The target is a bacterial AraC-type arabinose-binding/dimerisation domain-containing protein.

Target sequence: MDPVPIYTPSDWLHDATRPPAAPFGSAGRFAVPLHGGRFDRHFHDTAELWFVAEGRAKILVDGAERYVQSGDIVLTLAGDEHDFIEVYETVRGFFAESPVPPGGRGGHRHTDPGLAAGHDVPTRPLPGDFPARHGDGAARKGTA

Starting nanobody, numbered sequentially along the chain: EVQLVESGGGLVQAGGSLRLSCVASGITLRFNYLAWYRQPPGNERDWVATIHEGSTSYADSVKGRFTVSRDNAKNTLYLQMNSLEPEDTATYYCWDQNLEIWGQGTLVTVSS

Computed backbone of the complex, before any changes:
Amino acid sequence: MDPVPIYTPSDWLHDATRPPAAPFGSAGRFAVPLHGGRFDRHFHDTAELWFVAEGRAKILVDGAERYVQSGDIVLTLAGDEHDFIEVYETVRGFFAESPVPPGGRGGHRHTDPGLAAGHDVPTRPLPGDFPARHGDGAARKGTA
Amino acid sequence: EVQLVESGGGLVQAGGSLRLSCVASGITLRFNYLAWYRQPPGNERDWVATIHEGSTSYADSVKGRFTVSRDNAKNTLYLQMNSLEPEDTATYYCWDQNLEIWGQGTLVTVSS
């Protein structure tokens, strides 16, 4: 029997590495760093989850701007346009996509082809209305 | 181990051309945000060009003179530099945003 696949940031799950029986289109790592991070406004034919491991940002999903931070999970359904609008702390996370539906394709789709190169994601100070960190309204032992 | 390795730098006279290469090992470049940056002597790294999904974008200072491209079969990012000027003198780096890794750099010197 072959070993269970372990994917890494450089050897992530996609069309060339996916076992035939895997019920996912893709899975991997993303980052939007402070100062020079880029992101392309796009949508997919797949549904996608983002698991935000680190950082704080403002994102766009299907016309709504939302703050996200470490511990958040973002769902985008097929056709939901999404983007990073501003970054306050370097964002690092993981994504997972559903299987490509019949008649669809993998990868980023754009309402305007010029969007594919991406844009600078502005670095901004943390807004005053940004939510408190999850589960950490007071200093924790070992972290304070 | 994942590595990006630049090559193709050297000494060239103003008005000349060079082609830089960035060969990736341990990673497939096809889907990542890939960029060229340059660091002039004594200065910060400046963005030069980005390629993602076959679409490109360029800093104003290089637009029309530089072309970024990718060869998926060779897992290699290229920067074609034409009409070189002394102000283009810098160490050129490739960058993968998804992995947050840099190459070691390749020096380009443009003499007047």

Every structure and outcome here is a computed prediction, and none has been measured in a lab.

In round 1, how would you describe the impact of Y33T on binding? The binder's Y33, in CDR1, packs against target F39 and D40 and hydrogen-bonds to D40's side chain and backbone.

Prediction: Negative, most likely. Threonine keeps no steady contact, probably because it is too short to reach these residues. Y33 stays.

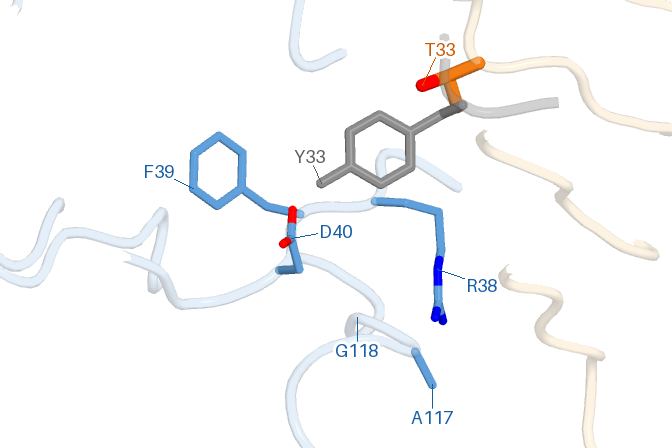
Y33T near target R38, F39 and D40, with the old side chain gray, the new one orange and target residues blue. Only one of the repeated predictions is pictured each time, with dashes for its possible hydrogen bonds; some don't hold up in repeat predictions, and the text doesn't count them.

In round 2, how would you characterise the impact of E100R on the bound state? The binder's E100, in CDR3, forms salt bridges with target R29 and R92 and rests against A31.

Prediction: The bound state is strongly destabilised, with no reliable placement for the binder. A positive charge between two arginines is probably repelled. E100 stays.

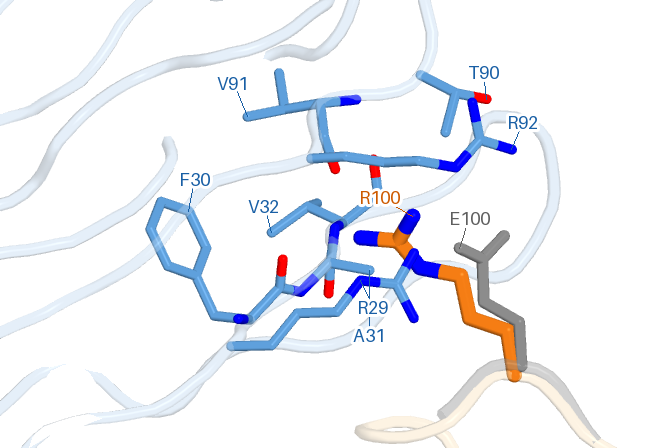
E100R laid onto the earlier design's pose, near target R29, A31 and R92.

In round 3, what happens to affinity when Q97W is introduced? The binder's Q97, in CDR3, hydrogen-bonds to the backbone of target A31 and R38 and lies against P33, G37 and R38.

Prediction: Expected affinity falls sharply, and no convincing complex emerges. Tryptophan is probably too bulky and cannot reproduce the glutamine amide's bonds. Q97 stays.

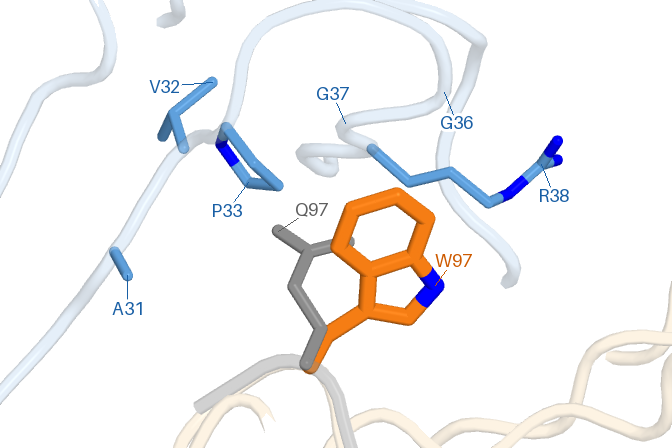
Q97W laid onto the earlier design's pose, near target A31, P33 and R38.

In round 4, how would you describe the impact of F31V on binding? The binder's F31, in CDR1, packs against target W12.

Prediction: Negligible, most likely. Valine also reaches W12, suggesting that a smaller hydrophobic group suffices. With nothing gained, F31 stays.

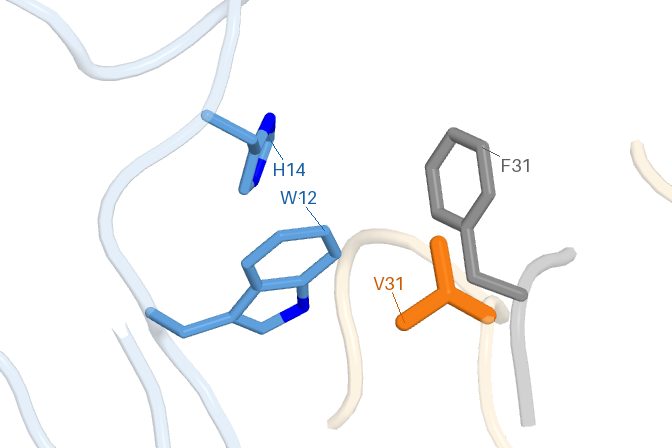
F31V beside target W12 and H14.

In round 5, how does E100A affect the bound state? It replaces the binder glutamate that pairs with target R29 and R92.

Prediction: The bound state is destabilised, though less than with arginine, and the binder's position is uncertain. Alanine presumably gives up the salt bridges while offering little packing in return. E100 stays.

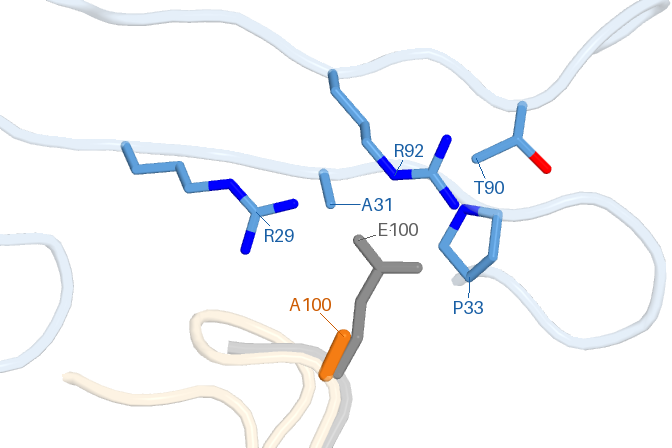
E100A laid onto the earlier design's pose, near target R29, A31 and R92.

In round 6, what happens to affinity with E100N, which puts a neutral amide in place of the same salt-bridging binder residue?

Prediction: Expected affinity falls steeply, again without a dependable pose. Asparagine may offer neither charge for the target's arginines nor enough nonpolar surface for A31. E100 stays.

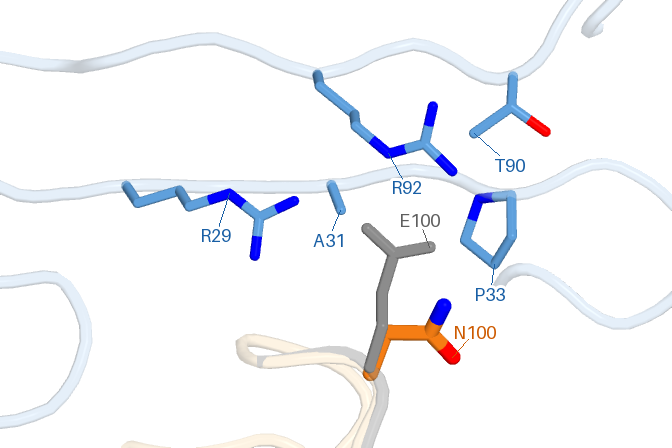
E100N laid onto the earlier design's pose, near target R29, A31 and R92.

In round 7, how would you describe the impact of Q97I on binding? It replaces the binder glutamine that bonds to the backbone of target A31 and R38.

Prediction: Strongly negative, most likely, with no settled binding position. Isoleucine is much smaller than tryptophan, so the shared problem is probably the missing amide. Q97 stays.

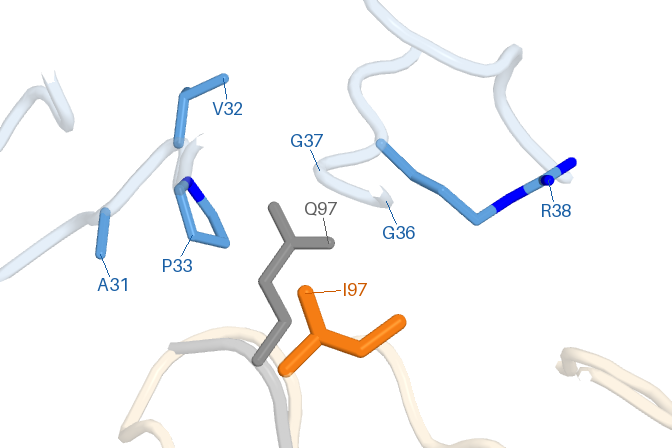
Q97I laid onto the earlier design's pose, near target A31, P33 and R38.

In round 8, how would you characterise the impact of T50R on the bound state? The binder's T50, in CDR2, rests against target R38.

Prediction: The bound state is destabilised. The arginine gains a salt bridge with target D120 but still lies against R38, where repulsion may outweigh that gain. T50 stays.

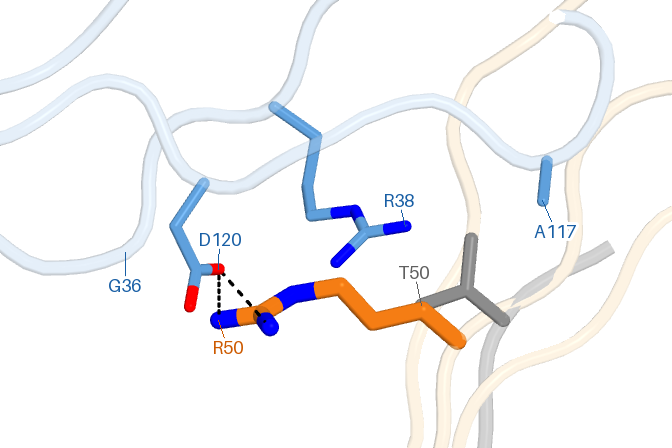
T50R near target R38 and D120.

In round 9, what happens to affinity when S55G is introduced? The binder's S55, in CDR2, packs against target A116 and A117.

Prediction: Expected affinity rises. Glycine only grazes the two alanines, while binder H52 gains contact with target D40 and binder R30 replaces F31 against target W12. The contacts do not clearly explain the gain, though glycine may let the loop settle more easily. S55G joins the best design so far.

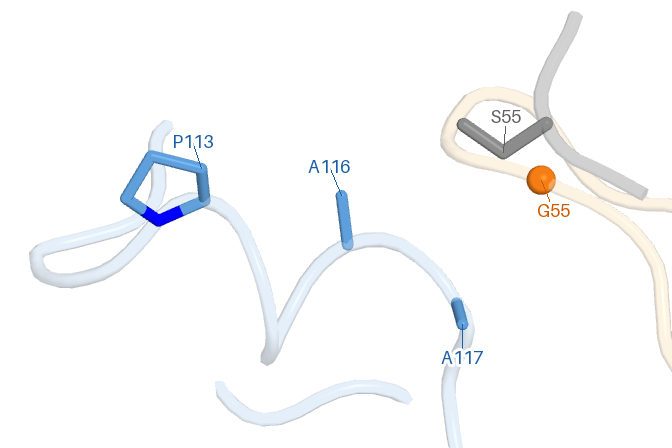
S55G beside target A116 and A117.

In round 10, how would you describe the impact of L99F on binding? The binder's L99, in CDR3, packs against target P9.

Prediction: Negative, most likely. Phenylalanine keeps P9 and also reaches target R29, while binder F31 replaces R30 against W12. These contacts give no clear reason for the decline. L99 stays.

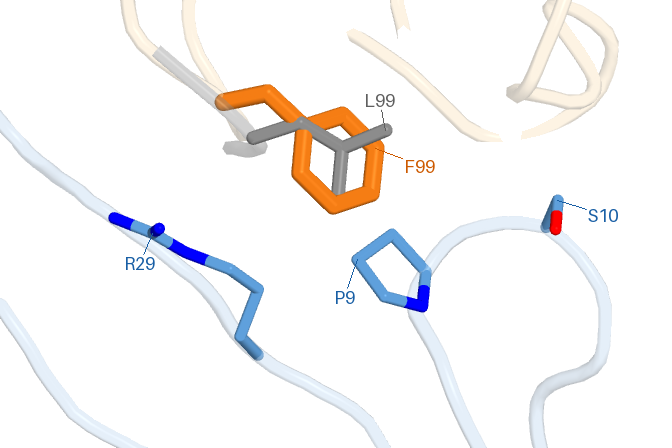
L99F near target P9, S10 and R29.

In round 11, how does R30D+E53D+N98D+E100D affect the bound state? Binder R30 (CDR1) rests on target W12, and E53 (CDR2) brushes G107 and H108. Binder N98 (CDR3) hydrogen-bonds with target R29 and A31 and packs on F30, while E100 pairs with R29 and R92.

Prediction: The bound state is greatly destabilised, and no trustworthy pose is found. Aspartate at 100 keeps the charge but may lack the reach, although no single substitution can be blamed. None is kept.

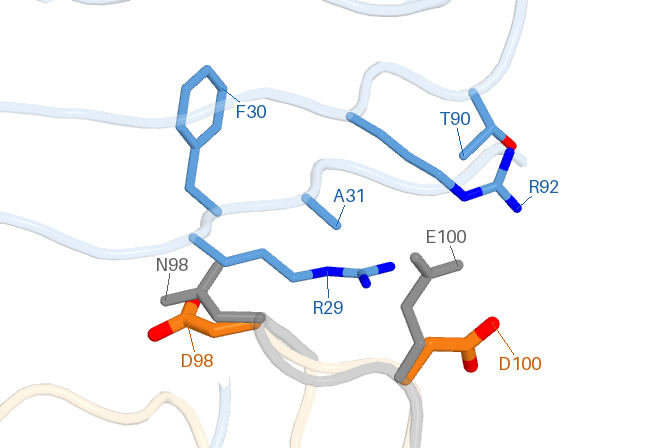
E100D and N98D laid onto the earlier design's pose, near target R29, F30, A31 and R92.

In round 12, what happens to affinity with T50S, which removes a methyl group from the binder threonine lying against target R38?

Prediction: Expected affinity holds roughly steady. Serine keeps the R38 contact, so the methyl seems to matter little. T50 stays.

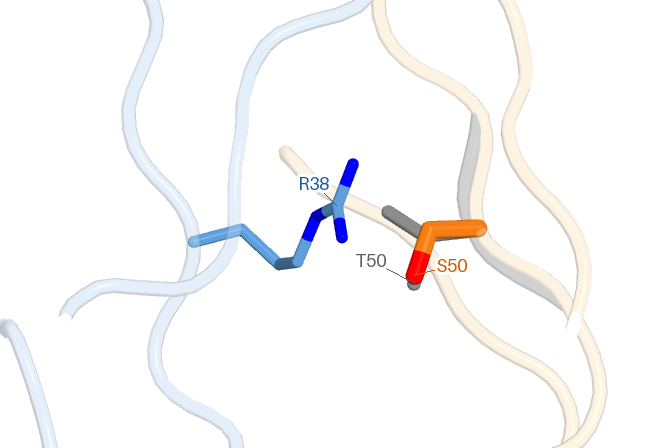
T50S beside target R38.

In round 13, how would you describe the impact of R30I+Y33W+T56K+E100L on binding? Binder R30 touches target W12, and Y33 packs on R38 and F39 while bonding to D40. Binder T56 (CDR2) skims target A117, and E100 bridges R29 and R92.

Prediction: Positive, most likely. Binder I30 has no steady contact and K56 still skims A117. Binder W33 gives up the hydrogen bonds but spreads over target R38, F39, D40, A117 and G118, while L100 packs against A31, P33 and R92. Broader packing may compensate for the lost polar bonds, so the salt bridges are dispensable in this combination. Credit belongs to the group, and all four enter the best design so far.

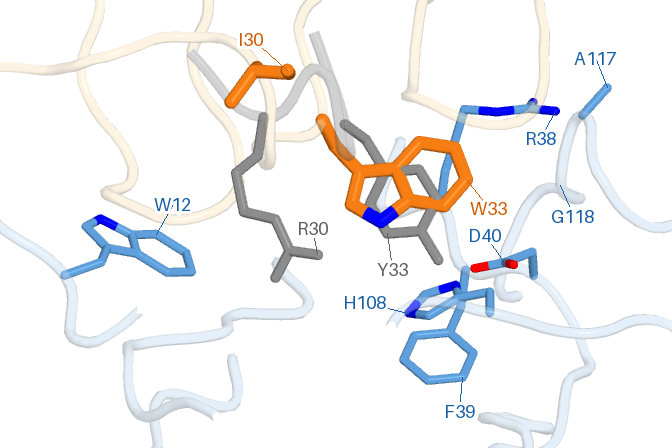
Y33W and R30I, with target W12, R38, F39, D40 and A117.

In round 14, how would you characterise the impact of S57G on the bound state? The binder's S57, in CDR2, hydrogen-bonds to target R38.

Prediction: The bound state is stabilised. Glycine loses that bond and only brushes target A117. However, binder framework residue W47 now packs on R38, framework Y37 bonds to the backbone of target G36, and binder H52 regains D40. Removing the side chain may let the framework sit closer. S57G joins the best design so far.

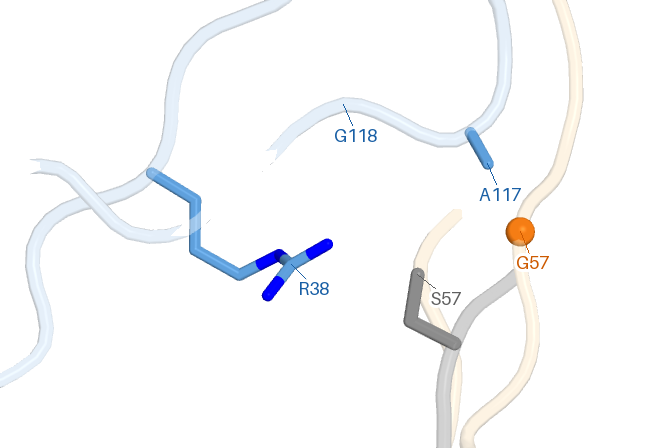
S57G near target R38, A117 and G118.

In round 15, what happens to affinity when G26S+T50I+E53T+G57D is introduced? Binder G26 (CDR1), T50 and G57 lightly touch target S10, R38 and A117 respectively, and binder E53 packs on G107.

Prediction: Expected affinity falls. Binder S26 still skims S10, and T53 has no steady contact. Binder I50 and D57 both pack on target R38, with D57 adding a salt bridge, but W47 loses its hold there. Crowding around R38 is one possible cause among the four changes. None is kept.

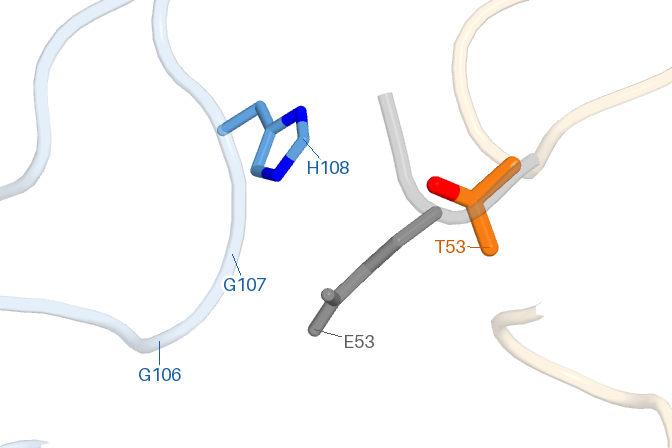
E53T near target G106, G107 and H108.

In round 16, how would you describe the impact of G54R on binding? The binder's G54, in CDR2, makes faint contact with target H108, H110 and A116.

Prediction: Negative, most likely. The arginine lands near target R105, suggesting charge repulsion, and the loop may also miss glycine's flexibility. G54 stays.

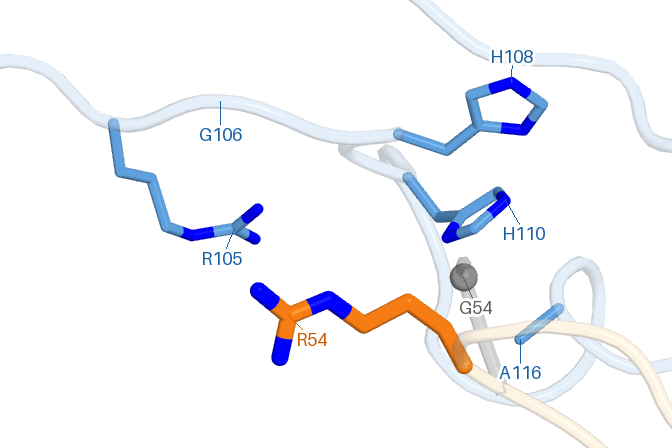
G54R near target R105, H108, H110 and A116.

In round 17, how does T28N+G55V+K56V+N98Y affect the bound state? Binder T28 (CDR1) grazes target S10, G55 grazes A116, and K56 grazes A116 and A117. Binder N98 hydrogen-bonds to the backbone of target R29.

Prediction: The bound state is destabilised. Binder N28 and V56 remain peripheral, V55 packs on A116, and Y98 trades the R29 bond for packing on target F30. Binder H52 shifts from D40 and A116 to H108. The lost bonds or a stiffer CDR2 could be responsible, but the effects cannot be separated. None is kept.

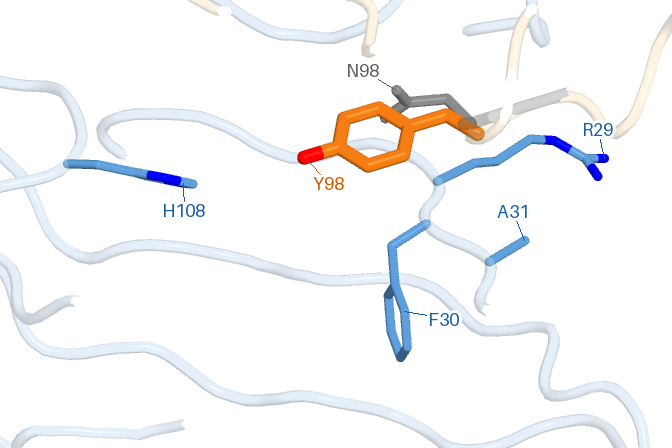
N98Y near target R29, F30 and A31.

The best design overall comes from round 14 and carries R30I+Y33W+S55G+T56K+S57G+E100L. It has a confidently modelled interface and is predicted to bind far better than the starting nanobody.

Final sequence: EVQLVESGGGLVQAGGSLRLSCVASGITLIFNWLAWYRQPPGNERDWVATIHEGGKGYADSVKGRFTVSRDNAKNTLYLQMNSLEPEDTATYYCWDQNLLIWGQGTLVTVSS

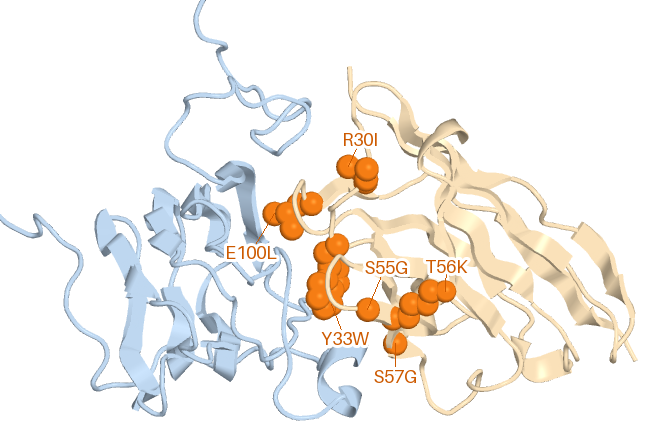
The final complex, with the target pale blue, the binder pale orange and side chains that differ from the start as orange spheres.

For this target, the predictions favor a CDR3 that hydrogen-bonds to exposed backbone, with glutamine at binder position 97 meeting target A31 and R38, and asparagine at 98 meeting R29. Position 100 appears to need either glutamate for the target's arginines or leucine packing on A31, P33 and R92, though leucine was tried only with other substitutions. Position 33 suits a large aromatic ring over target R38, F39 and D40, while 31 accepts phenylalanine or valine against W12.

In CDR2, the predictions favor glycine at 54, 55 and 57 and a small residue at 50, probably leaving room for binder H52 and framework Y37 and W47 to reach the target. They disfavor arginine near target R29, R38, R92 or R105, hydrophobic replacements for binder Q97, alanine or asparagine at 100, threonine at 33 and phenylalanine at 99.